# A nanobody on the strands of a DUF2283 protein

The surface this nanobody covers is built mostly of beta strands, with acidic side chains scattered among tyrosines and small hydrophobic residues. It belongs to a DUF2283 domain-containing protein from a marine sediment metagenome.

Target sequence: MIKHVEYDRKANAIYIYFSDKAVAHTKKLDDMRYIDYDSEDAIVGVELLRVNDAVITDNLPNRAEIERALANKGIRAYA

Starting nanobody: EVQLVESGGGLVQAGGSLRLSCVASGITDDNFYAAWYRQPPGNERDWVATIMNAPIIYADSVKGRFTVSRDNAKNTLYLQMNSLEPEDTATYYCWDLFHDIWGQGTLVTVSS

The predicted pose of the binder on its target:
């Protein structure tokens, strides 16, 4: 469940918050997409870079929820 | 309460270097996602760099000259500025994205 979305428009980056727990490790999907997990492997957040080029949502956790959040910010998404 | 204090600004000649610090206090959740912004005299605040858990990203105008680093034990963010140019003259601010808090800024003046 997304708690909050932080969009830094000038940096062209989005952070999607799922929990307030400390990040224990981060998985790199590619140079533009990172997933943060807590010590129990539950999602903490998703870090998205270069979002003006559109966001690839393939393999993101909670994909449908993330796609809705991106659409609310006017960000185009594709697989 | 979360507070950010920038320091390290000053007067430097073109081609010189400075290291800025941003000390965060009052953080209780270990989430410190931060950015450096700068405001040149008479201009709007511009983005410099952002650090999250992913790699650090930089504005094109500073790539290769500026480096961000973080010391989590001290809750401190650094901006190492090399090869400074007069165009780098600005008040430099740190911004905690996660808590949406700004510091008060530190002035950097680059003379030719």
């Amino acid at each position: 469940m997304i708690k909050h979305v932080e969009y830094d428009r000038k940096a062209n980056a989005i952070y999607i918050y799922f929990s307030d727990k400390a990040v224990a490790h981060t998985k790199k999907l590619d140079d533009m997409r990172y997933i943060d997990y807590d010590s129990e492997d539950a999602i903490v957040g998703v870090e998205l870079l270069r979002v003006n080029d559109a966001v690839i949502t393939d393999n993101l956790p909670n994909r449908a929820e993330i796609e809705r959040a991106l659409a609310n910010k006017g960000i185009r998404a594709y697989a | 309460e979360v507070q950010l204090v920038e320091s390290g600004g000053g007067l430097v000649q073109a081609g010189g270097s400075l290291r800025l610090s941003c000390v965060a206090s009052g953080i209780t959740d270990d989430n410190f996602y931060a950015a450096w912004y700068r405001q040149p005299p008479g201009n709007e605040r511009d983005w410099v760099a952002t650090i999250m858990n992913a790699p650090i990203i930089y504005a094109d105008s500073v790539k290769g000259r500026f480096t961000v680093s973080r010391d989590n034990a001290k809750n401190t963010l650094y901006l190492q500025m090399n090869s400074l140019e007069p165009e780098d003259t600005a008040t430099y601010y740190c911004w905690d994205l996660f808590h949406d808090i700004w510091g008060q800024g530190t002035l950097v003046t680059v003379s030719s």

Numbering is sequential along each chain and follows no antibody scheme. All structures and outcomes here come from computational modelling, and none is measured. Each design mutates the parent, the best nanobody so far, and is compared with it.

## CDR2 and the strand bearing target Glu47

What happens when binder proline 55 changes to phenylalanine?

Prediction: weaker binding. The ring keeps proline's contact with target Tyr34 and adds Glu47 and Leu49, while binder Asp46 loses its salt bridge to target Lys10. Touching more of the target does not ensure a better fit.

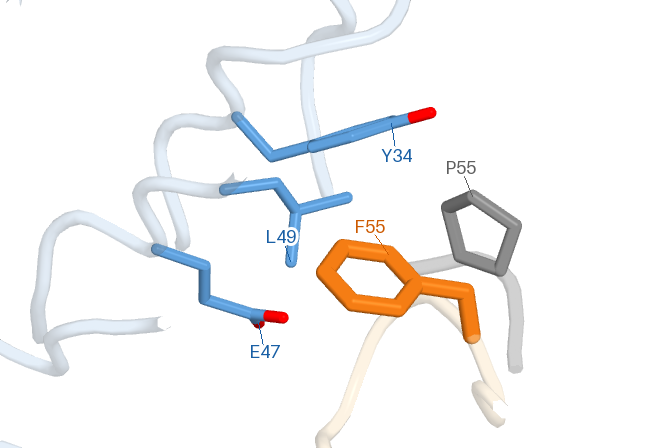
Proline 55 to phenylalanine beside target Tyr34, Glu47 and Leu49, with the old side chain gray, the new one orange and target residues blue. Dashes in these pictures mark polar contacts in a single prediction; the text follows the consensus of the predictions, so the two can differ.

How about binder asparagine 53 to arginine?

Prediction: much weaker binding. Asn53 rests against target Val23, hydrogen bonds to Asp36 and makes a backbone hydrogen bond with Glu47. With arginine, no reliable complex emerges. Its charge might suit those acids, but it may be too long.

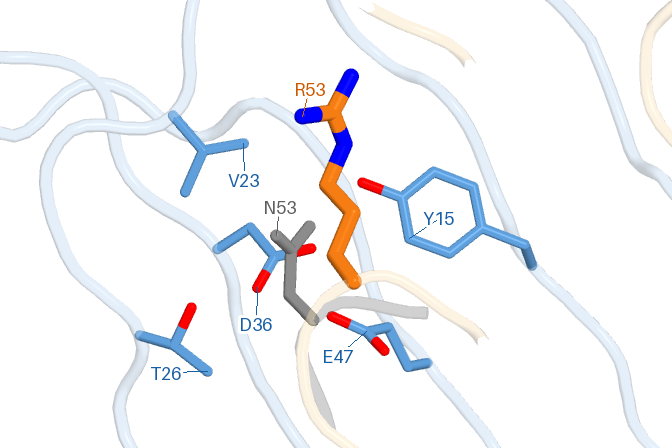
Asparagine 53 to arginine, with target Val23, Asp36 and Glu47.

What follows from combining binder asparagine 31 to serine, threonine 50 to valine, alanine 54 to aspartate and proline 55 to phenylalanine?

Prediction: the design badly underperforms in silico, and its placement is uncertain. Ala54 sits against target Tyr34 with a backbone bond to Glu47, so an acid there could be repelled, though no single mutation can be blamed.

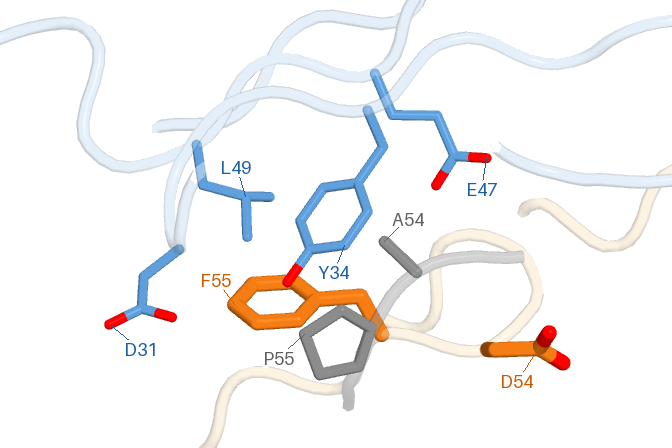
Proline 55 to phenylalanine and alanine 54 to aspartate, laid onto the parent's pose near target Asp31, Tyr34, Glu47 and Leu49.

What does binder asparagine 53 to phenylalanine do?

Prediction: binding weakens. The ring retains target Val23 and the backbone bond to Glu47 but gives up Asp36. Neighbouring binder Ala54 loses its own bond to Glu47, suggesting that bulk disturbs the loop.

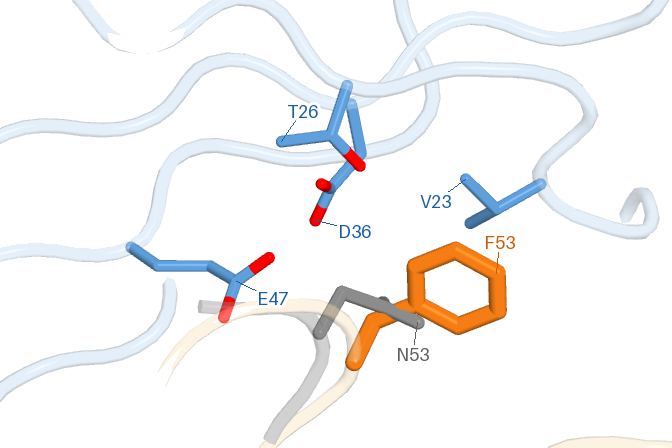
Asparagine 53 to phenylalanine, with target Val23, Asp36 and Glu47.

And binder proline 55 to alanine?

Prediction: stronger binding, making this the parent. Ala55 keeps target Tyr34, reaches Leu49 and adds a backbone hydrogen bond to Glu47. Alanine offers the backbone NH that proline lacks without phenylalanine's bulk, which probably lets the loop settle against the strand.

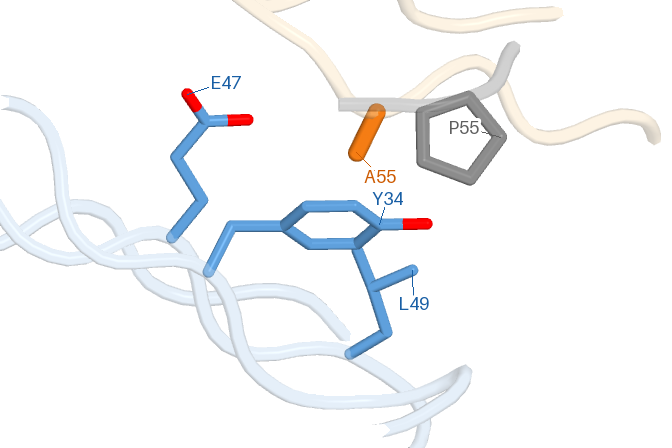
Proline 55 to alanine, with target Tyr34, Glu47 and Leu49.

## CDR1, CDR3 and the face around target Asp8 and Tyr15

Does binder tryptophan 95 to aspartate make a difference?

Prediction: binding is about unchanged, and the parent stays. Trp95 lies against target Asp8, whereas aspartate finds no lasting partner. Binder Thr50 gains a hydrogen bond to Asp8 as Tyr37 loses one. The large ring appears dispensable.

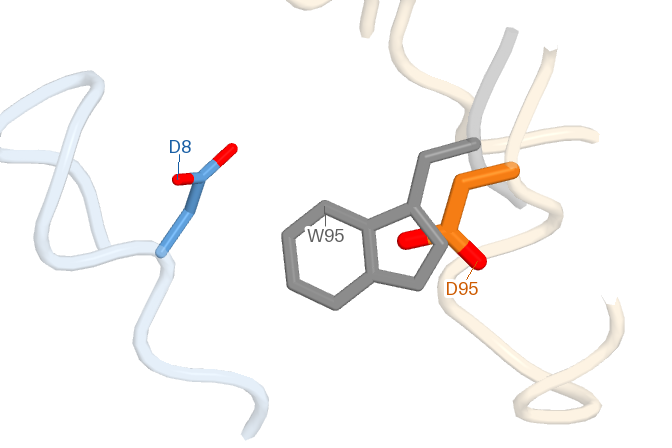
Tryptophan 95 to aspartate, beside target Asp8.

Where does binder tyrosine 33 to methionine lead?

Prediction: it outperforms the parent in silico and is carried forward. Tyrosine touches and hydrogen bonds to target Tyr15. Methionine gives up the bond but spreads across Glu6, Asp8, Ala13 and Tyr15, and binder Thr50 now bonds to Asp8. A flexible, nonpolar chain may follow this surface better than a rigid ring.

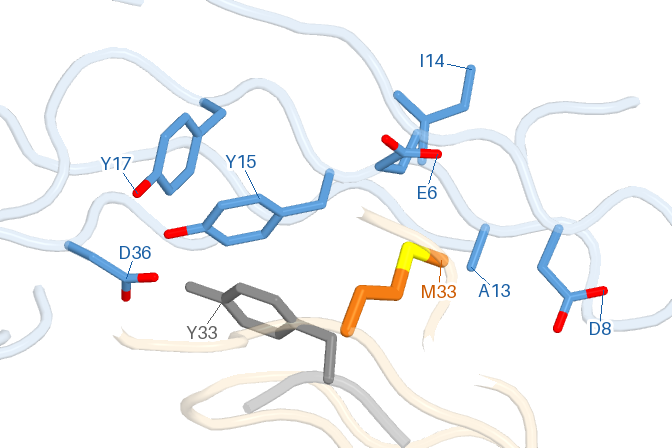
Tyrosine 33 to methionine, with target Glu6, Asp8, Ala13 and Tyr15.

What of binder methionine 33 to glutamine, asparagine 53 to valine, alanine 55 to tyrosine and phenylalanine 98 to asparagine together?

Prediction: far weaker binding. Gln33 keeps only target Tyr15. Val53 lacks asparagine's hydrogen bonds, Tyr55 loses the backbone bond to Glu47, and Asn98 holds Tyr17 but releases His4. Any of these could contribute.

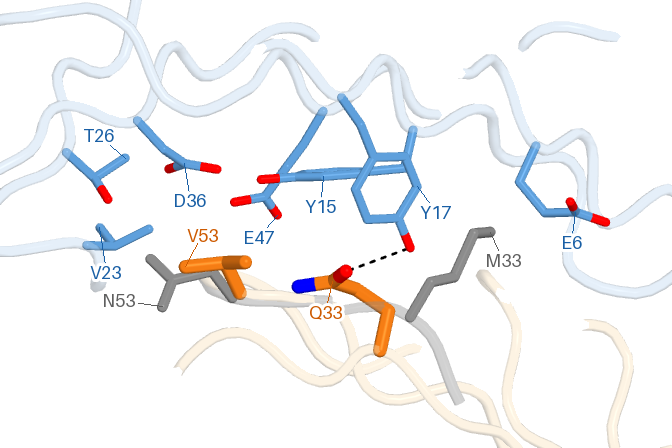
Asparagine 53 to valine and methionine 33 to glutamine, with target Tyr15, Val23, Asp36 and Glu47.

How does binder methionine 33 to histidine fare?

Prediction: it underperforms in silico. Like tyrosine, histidine meets only target Tyr15, leaving Glu6, Asp8 and Ala13, and binder Thr50 loses its bond to Asp8. This supports the idea that methionine's flexible reach matters.

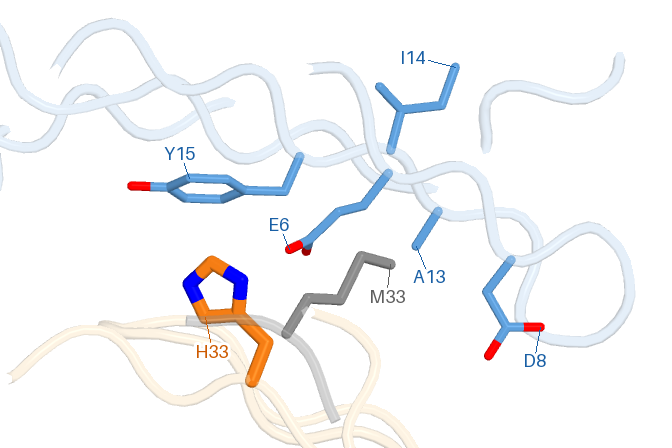
Methionine 33 to histidine, with target Glu6, Asp8, Ala13 and Tyr15.

What comes of binder aspartate 30 to valine, alanine 35 to glutamate, asparagine 53 to aspartate and leucine 97 to lysine?

Prediction: binding is much weaker, with no dependable bound arrangement. In the parent, Ala35 grazes target Asp8, and Asn53 bonds to Thr26, Asp36 and Glu47. New acids at those binder positions may be repelled, but their effects cannot be separated from the other mutations.

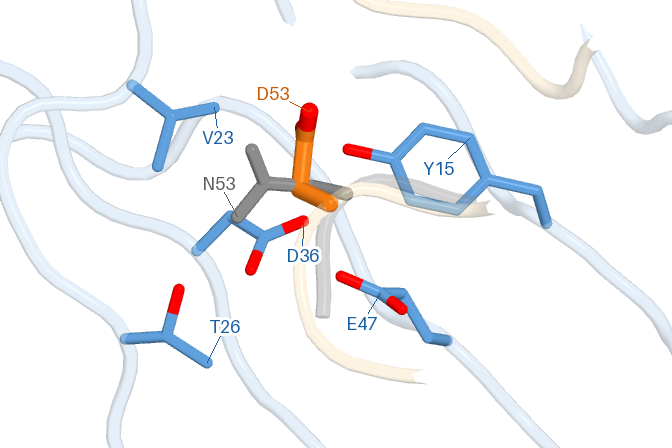
Asparagine 53 to aspartate, with target Thr26, Asp36 and Glu47.

And binder phenylalanine 32 to histidine, asparagine 53 to valine, leucine 97 to asparagine and phenylalanine 98 to tryptophan?

Prediction: binding strengthens, and this becomes the parent. His32 only brushes target Tyr17, which phenylalanine rested against. Val53 drops asparagine's bonds to Thr26 and Asp36, keeps the backbone bond to Glu47 and adds contact with Tyr15. Asn97 leaves Asp8 and hydrogen bonds to the Tyr7 backbone. Trp98 retains His4 and Tyr17 and adds contact and a backbone bond with Glu6. CDR3 seems better fastened to the strand, although the credit belongs to the whole set.

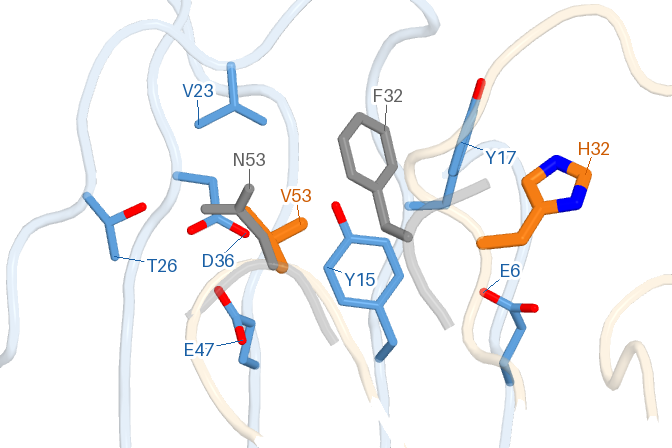
Asparagine 53 to valine and phenylalanine 32 to histidine, with target Tyr15, Tyr17, Val23 and Asp36.

Does binder asparagine 31 to arginine shift the balance?

Prediction: binding stays much the same, so the parent remains. Asn31 hydrogen bonds to the backbone of target Lys21, while arginine makes no persistent contact. That bond apparently contributes little.

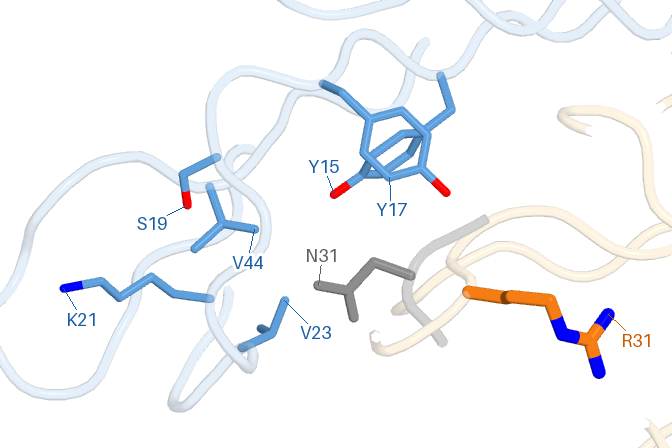
Asparagine 31 to arginine, near target Lys21 and Val23.

## The patch around target Ala13, Tyr15 and Leu49

What is the effect of binder methionine 52 to serine?

Prediction: much weaker binding. Methionine lies across target Ala13, Tyr15, Glu47 and Leu49. Serine offers only a hydrogen bond to Glu47, which seems a poor exchange for that nonpolar coverage.

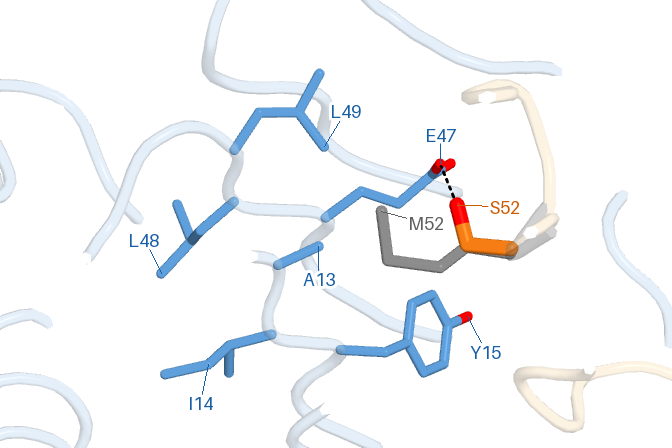
Methionine 52 to serine, with target Ala13, Tyr15, Glu47 and Leu49.

What about binder asparagine 31 to glutamine, methionine 33 to valine, threonine 50 to tyrosine and valine 53 to tyrosine?

Prediction: the design underperforms heavily in silico. The nanobody shifts on the target. Gln31 loses the bond to target Lys21, Val33 reaches only Tyr15, and Tyr50 adds Ala13 but forfeits the hydrogen bond to Asp8. Tyr53 keeps valine's partners. Shortening one side chain while enlarging others may spoil the fit.

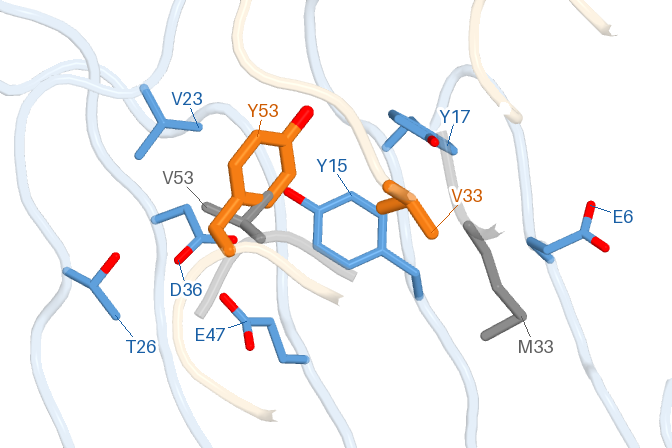
Valine 53 to tyrosine and methionine 33 to valine, with target Glu6, Tyr15, Val23 and Asp36.

How does binder methionine 52 to leucine compare?

Prediction: binding is essentially level, and the parent keeps methionine. Leucine stays against target Tyr15 and Glu47 but lets go of Ala13 and Leu49. Set beside serine, this suggests that nonpolar bulk over Tyr15 and Glu47 is what counts.

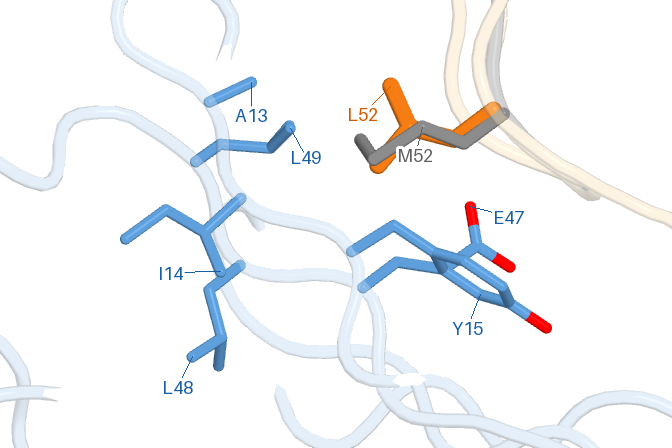
Methionine 52 to leucine, with target Ala13, Tyr15, Glu47 and Leu49.

What results from binder methionine 52 to phenylalanine, isoleucine 57 to valine, asparagine 97 to threonine and tryptophan 98 to tyrosine?

Prediction: weaker binding. Phe52 keeps methionine's partners and adds target Ile14, and Val57 still meets Leu49. Thr97 loses the bond to the Tyr7 backbone, while Tyr98 trades Glu6 for a hydrogen bond to Asp20. A looser CDR3 is a plausible but unisolated cause.

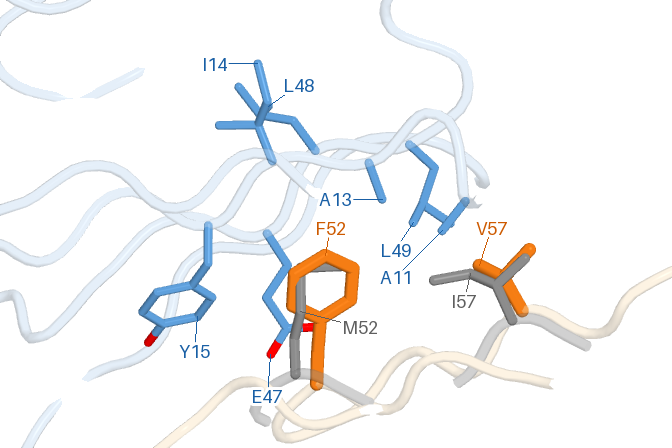
Methionine 52 to phenylalanine and isoleucine 57 to valine, with target Ile14, Tyr15, Glu47 and Leu49.

## The whole interface

The best design carries His32, Met33, Val53, Ala55, Asn97 and Trp98. Its modelled interface is confident, and its predicted binding is far stronger than the starting nanobody's.

Final nanobody: EVQLVESGGGLVQAGGSLRLSCVASGITDDNHMAAWYRQPPGNERDWVATIMVAAIIYADSVKGRFTVSRDNAKNTLYLQMNSLEPEDTATYYCWDNWHDIWGQGTLVTVSS

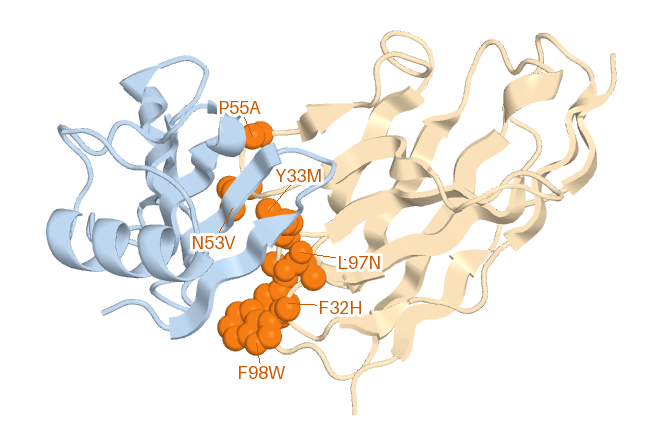
The final complex, with the target pale blue, the binder pale orange and side chains that differ from the start as orange spheres.

What does this target want? The predictions favor nonpolar side chains over its strands, bordered by hydrogen bonds involving the backbone. Binder position 33 does best with flexible methionine, spanning target Glu6 to Tyr15. Position 52 calls for a sizeable aliphatic residue, methionine or leucine. Binder residues 53 to 55 make backbone bonds with target Glu47, and compact side chains suit them, with alanine at 55 the clearest case. On the other side, binder Asn97 and Trp98 grip target Glu6 and Tyr7, though they, like His32 and Val53, are supported only as a group. Binder positions 31 and 95 tolerate the changes tried.

The predictions argue against arginine or phenylalanine at binder position 53, phenylalanine at 55, rigid rings at 33 and serine at 52. Less certainly, because the evidence comes from combined mutations, they discourage new acids facing target Asp8, Asp36 or Glu47.